Side-chain changes in a minibinder against a Ner DNA-binding protein

The target was the Ner winged helix-turn-helix DNA-binding domain-containing protein from Rhodobacterales.

Target sequence: MRQPTAADLRKHERVKFQLRLVGSSLAEVSRRIGVTQGAVCMVSIGRKRSKNIEAAIAAELGQSPEELWPKRYPERSTAAT

Starting binder sequence: MSEKNFQILLRILDRAYKIFAKIVDRYLRDIRQAPGDSEIVRQRKRQYVQLEKDYMAWVDEQIKRYQ

A model of the two together, with the target as the first chain:
């Protein structure tokens, strides 16, 4: 498993708060996509990666996963340069 | 940070979040139940902005303590 950084922990706490503000939660995300709360928590805190879970959390906040976790989604292609 | 300190920190943050979340839920209920342009709605919006700020500052301090 990944070792979360201080920034990961901080982001995780902020995500929980922001989800609460819009009437949701990590538990609600887990119910919507049919995964365990533990799996969603591990992805949120940065111990595991899952594109499906990351997309679901970000969508609940009205964001893309690249906006929510820019460091998890480095520029994929070295297109023209 | 040691794995032991990391686990302690997680428990501290989880407990604190549950307390703060109850306060947020109160603010959101007040906002939902009042007229949208009332003084209570404006006050609760200011309060939850400050509450998030205070919580995140406290979280930063706990992370620093357990690094």
């Amino acid at each position: 498993m990944r070792q979360p950084t201080a920034a990961d922990l901080r982001k995780h706490e902020r995500v929980k708060f922001q989800l609460r503000l819009v009437g949701s939660s990590l538990a609600e995300v887990s119910r919507r996509i049919g995964v365990t709360q533990g799996a969603v928590c591990m992805v949120s805190i940065g111990r595991k990666r899952s594109k499906n879970i990351e997309a679901a959390i970000a969508a609940e906040l009205g964001q893309s996963p690249e906006e929510l976790w820019p460091k998890r989604y480095p520029e994929r292609s070295t297109a023209a340069t | 940070m040691s794995e032991k300190n990391f686990q302690i920190l997680l428990r501290i943050l989880d407990r604190a979040y549950k307390i703060f979340a109850k306060i947020v839920d109160r603010y959101l209920r007040d906002i939902r139940q009042a007229p949208g342009d009332s003084e209570i709605v404006r006050q609760r919006k200011r309060q939850y902005v400050q509450l998030e700020k205070d919580y995140m500052a406290w979280v930063d301090e706990q992370i620093k303590r357990y690094q």

All structures and binding effects described here were predicted by computation, and none was measured.

The first mutant carried E39R, in the binder's second helix, where E39 made no lasting contact with the target. The predicted effect on binding was null, and the starting design remained the running best. R39 also found no steady partner, which probably explained the result, although binder Y48 gained contacts with target F17.

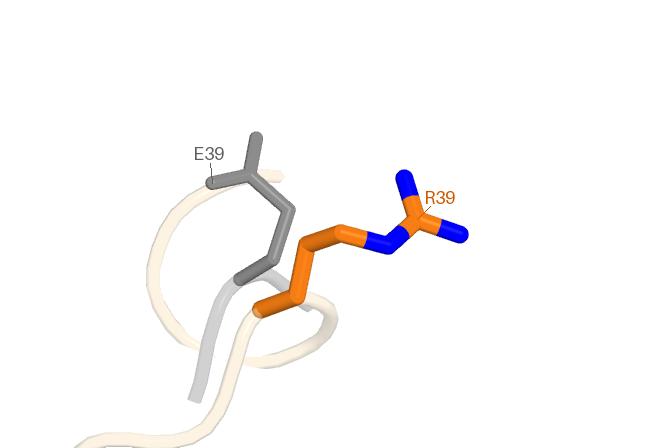
Close-up of E39R, with the old side chain gray and the new one orange; target residues, blue in other views, are too distant to be drawn. Dashes in these pictures mark polar contacts in a single prediction; a bond that most other predictions lack is treated as absent in the text.

In the first helix, E3W replaced a glutamate that formed a salt bridge with target R47. Bearing this substitution, the binder was predicted to bind with about the same strength, and E3 was kept. The tryptophan lay against R47, so contact between ring and arginine may have compensated for the lost charge pair.

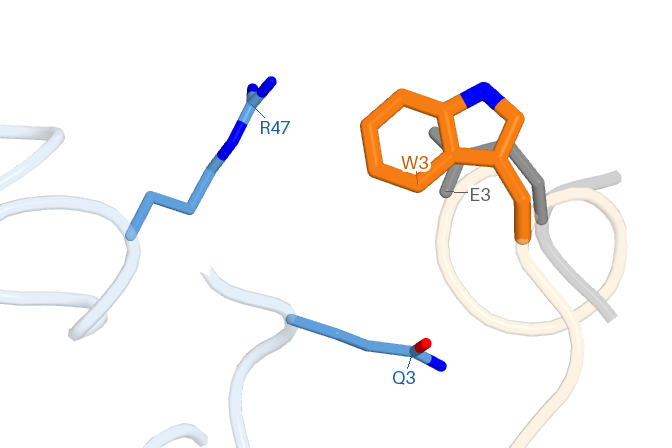
E3W, shown with target Q3 and R47.

F6L changed a first-helix phenylalanine that rested against target P4, L9 and R47. The sequence containing F6L bound more tightly in the prediction and became the running best. L6 still touched P4 and L9 but not R47, and binder Y17 gained a hydrogen bond to target R20. A smaller aliphatic side chain may have fitted this nonpolar patch more comfortably than a rigid ring.

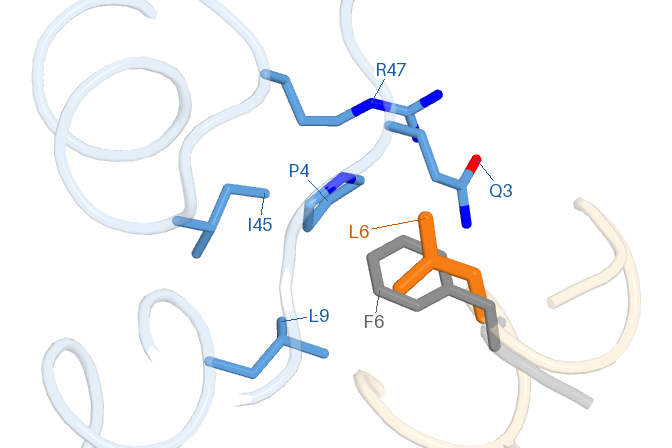
F6L, shown with target Q3, P4, L9, I45 and R47.

On that background, Y48I replaced a second-helix tyrosine that touched target L21. With Y48I present, the binder's predicted hold tightened, and F6L+Y48I became the running best. I48 kept the contact with L21, while binder Y17 lost its contact with target F17 and its hydrogen bond to target R20. Compact, nonpolar isoleucine was plausibly a better partner for leucine, though the contacts alone did not explain the gain.

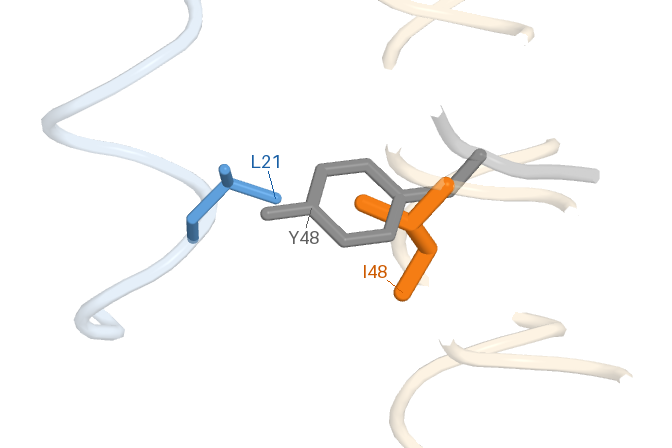
Y48I, shown with target L21.

E52H altered a second-helix glutamate that paired with target R14 and leaned on target F17. This mutant's computed binding was on par with that of the running best, so E52 stayed. H52 retained the F17 contact without the salt bridge. Elsewhere, binder F20 and I48 met F17, while binder L6, I48 and L51 lost touch with target L9, L21 and F17, respectively. These gains and losses may have cancelled.

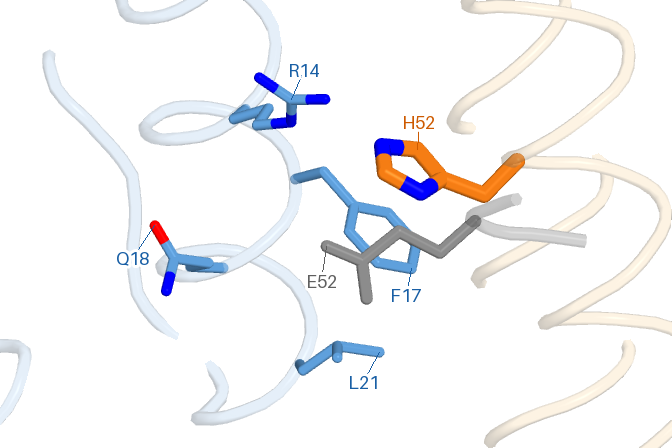
E52H, shown with target R14, F17, Q18 and L21.

L13M exchanged a first-helix leucine lying against target E13. The mutation spared predicted affinity and was not carried forward. Methionine touched the same glutamate, suggesting that a flexible nonpolar chain of similar size could do the same job.

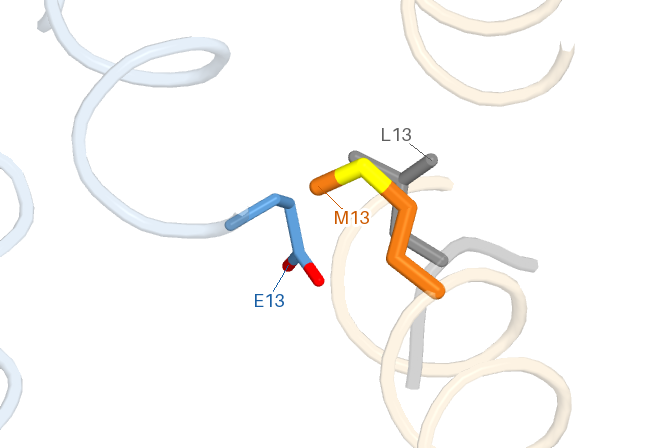
L13M, shown with target E13.

M56W replaced a second-helix methionine nestled against target R10, E13 and R14. The predicted effect on binding was strongly unfavorable, and the mutation was dropped. W56 touched E13, R14 and F17 of the target but no longer R10. The salt bridge from binder E52 to R14 disappeared, as did the contacts of binder I48 with target L21 and binder L51 with F17. Those three losses had been tolerated with E52H, so the likelier cause was a poor fit of the bulky ring at position 56 itself.

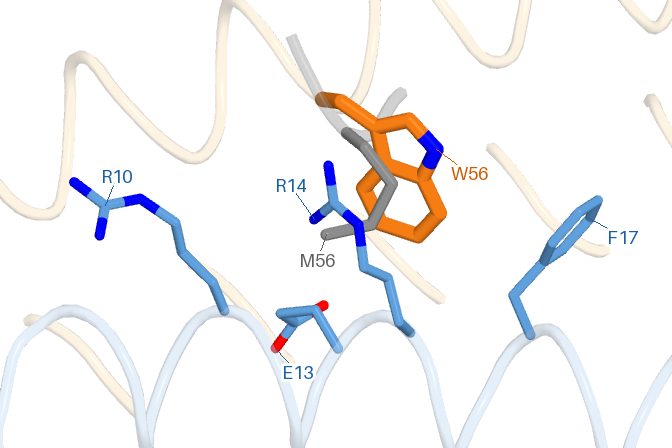
M56W, shown with target R10, E13, R14 and F17.

E61R reversed the charge of a second-helix residue with no stable target contact. Bearing this substitution, the binder bound with essentially unchanged strength in the model, and the running best stood. R61 likewise engaged nothing consistently, presumably because it lay outside the interface.

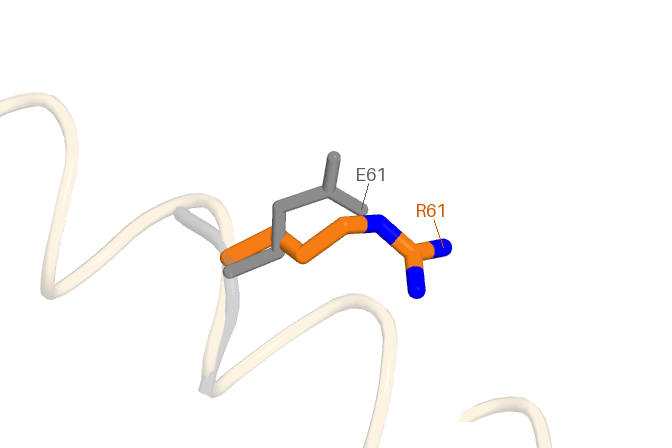
E61R, with no target residue near enough to be drawn.

Y17S removed a first-helix ring that lay against target K16 and hydrogen bonded to its backbone. The sequence containing Y17S was predicted to bind about as tightly as the running best and was set aside. Serine formed its own hydrogen bond to K16, and binder V24 gained contact with target R20, which together may have made up for the missing ring.

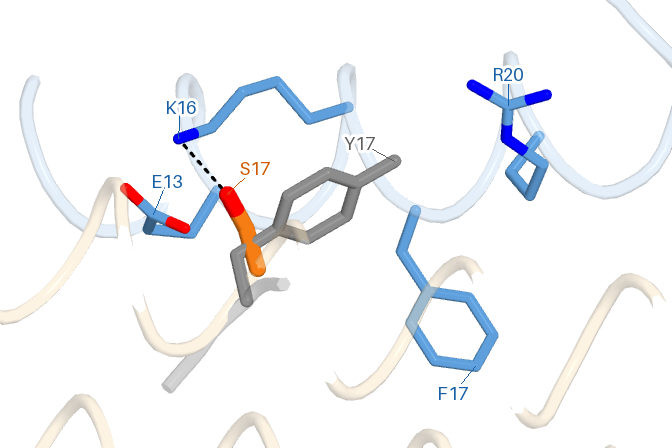
Y17S, shown with target E13, K16, F17 and R20.

E52Y again replaced the glutamate that contacted target R14 and F17. With E52Y present, the binder's modelled grip held steady, and the mutation was not adopted. Y52 touched F17 but made no salt bridge. Neighboring contacts shifted much as with histidine, although here binder L6 reached target R47 and binder Y17 bonded to target R20. Both mutants suggested that the salt bridge to R14 was dispensable.

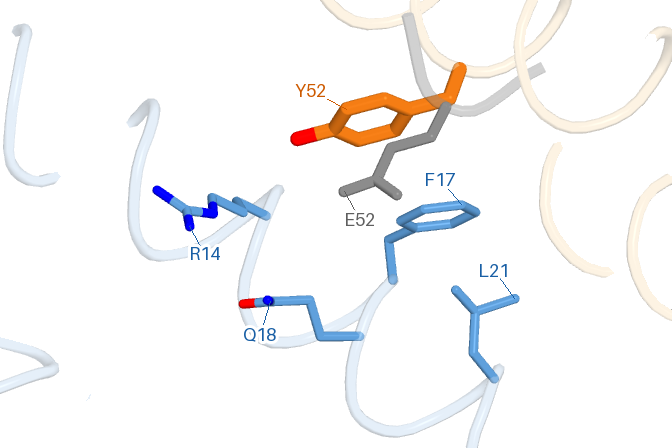
E52Y, shown with target R14, F17, Q18 and L21.

Q33E placed a negative charge in the first helix, at a glutamine without a regular partner on the target. The predicted binding of this mutant was on par with that of the running best, which was retained. E33 was equally unengaged, so its charge probably lay too far away to matter.

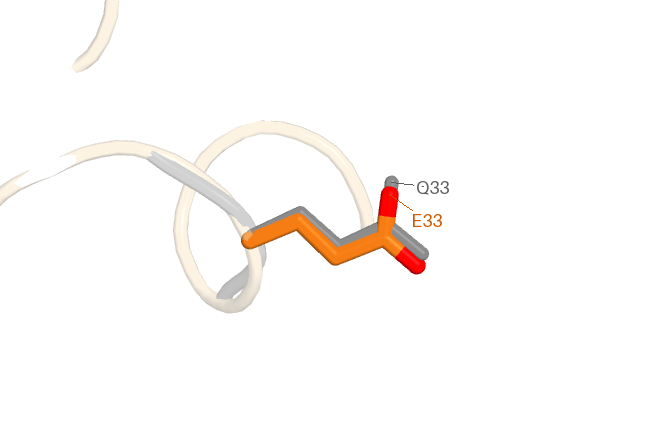
Q33E, with no target residue near enough to be drawn.

D60E lengthened a second-helix aspartate that both rested against target R10 and formed a salt bridge with it. The mutation left computed affinity about the same, and D60 was kept. E60 preserved the salt bridge without the close packing, perhaps because the flexible arginine could accommodate either acid.

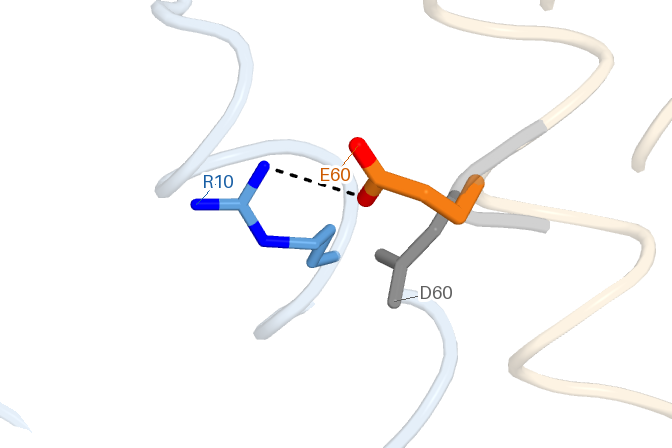
D60E, shown with target R10.

L13H put a polar ring in place of the leucine beside target E13. Its predicted effect on binding was null, leaving the running best in place. H13 still touched E13, while binder V24 gained contact with target R20 and binder Y17 lost its hydrogen bond to the backbone of target K16. Taken with L13M, this implied a position tolerant of different chemistries.

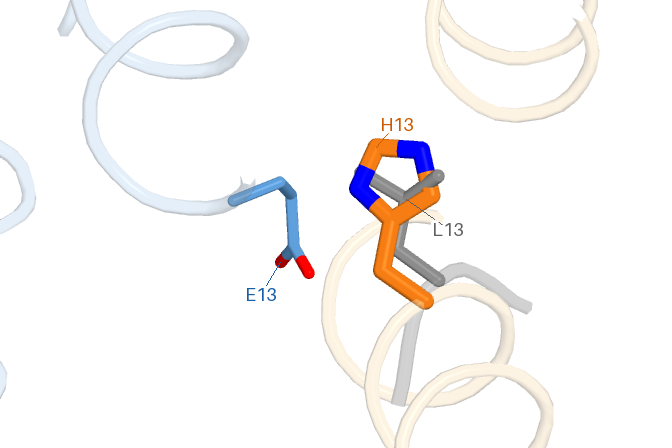
L13H, shown with target E13.

D60T removed the charge from the aspartate paired with target R10. Bearing D60T, the binder was expected to bind with much the same strength, and the mutation was not retained. T60 only grazed R10, and binder I63 also lost contact with that arginine. The salt bridge apparently contributed little, as often happens when water competes for charged groups.

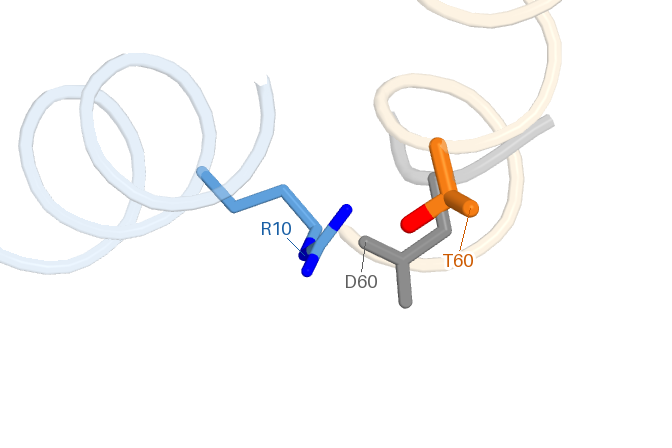
D60T, shown with target R10.

S2T added a methyl group to a serine in the binder's N-terminal loop that just brushed target Q3. The sequence containing S2T bound with unchanged tightness in the prediction, so S2 stayed. Threonine's contact with Q3 was just as faint, probably too marginal to affect binding.

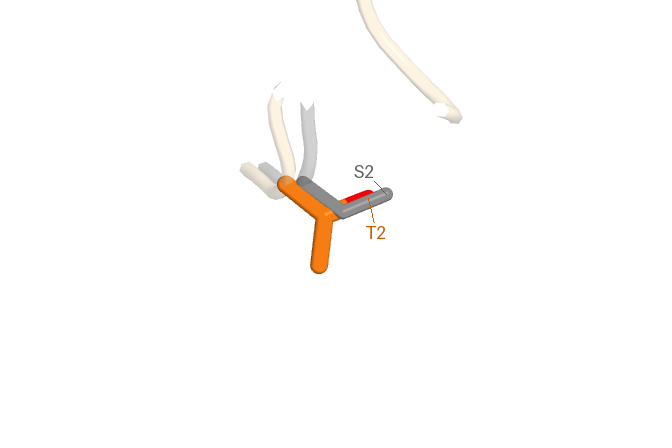
S2T, with no target residue near enough to be drawn.

A21Y enlarged a first-helix alanine that sat against target R20. With A21Y present, the binder's predicted hold loosened, and the mutation was rejected. Y21 still touched R20, and binder V24 gained contact with it too, so the contacts offered no clear explanation. The large ring may have crowded a site better suited to a methyl group.

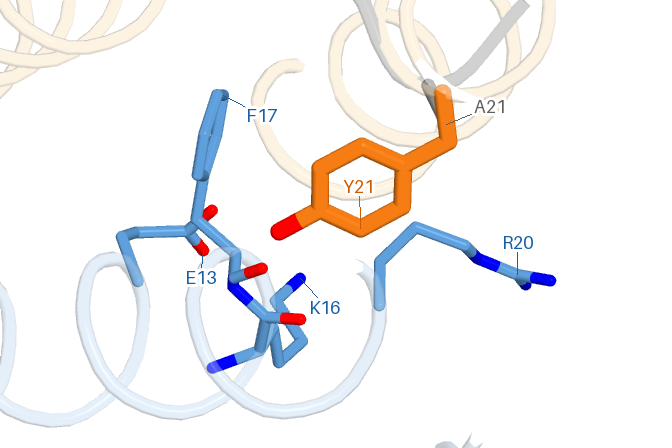
A21Y, shown with target E13, K16, F17 and R20.

The best design overall was F6L+Y48I. It was predicted to bind far better than the starting design, and its interface was modelled with confidence.

Final binder sequence: MSEKNLQILLRILDRAYKIFAKIVDRYLRDIRQAPGDSEIVRQRKRQIVQLEKDYMAWVDEQIKRYQ

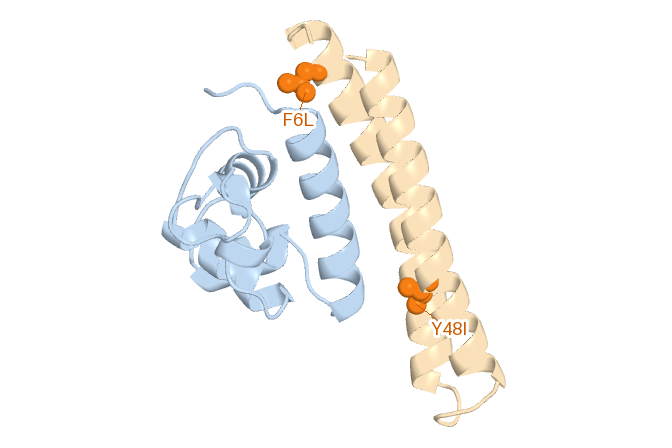
The final complex, with the target pale blue, the binder pale orange and the side chains changed by F6L+Y48I as orange spheres.

The predictions favored a binder that met this target with two helices bearing largely nonpolar side chains. The clearest preferences were for medium-sized aliphatic residues over aromatic ones: leucine at binder position 6, against target P4 and L9, and isoleucine at position 48, against target L21. Flexible methionine suited position 56, among target R10, E13 and R14, and small alanine suited position 21, beside target R20.

Several binder residues also carried the modelled interface but were never varied. V24, L51 and Y55 surrounded target F17, Y55 and V59 met target E13, L10 covered target I45, I63 touched target A6, L9 and R10, and D25 paired with target R20.

The salt bridges from binder positions 3, 52 and 60 could each be given up singly with little predicted change. Position 13 accepted methionine or histidine, position 17 accepted a serine that still hydrogen bonded to target K16, and charge changes away from the interface brought no benefit. What the predictions disfavored was added aromatic bulk at two contact sites: tyrosine at binder position 21 and, above all, tryptophan at position 56.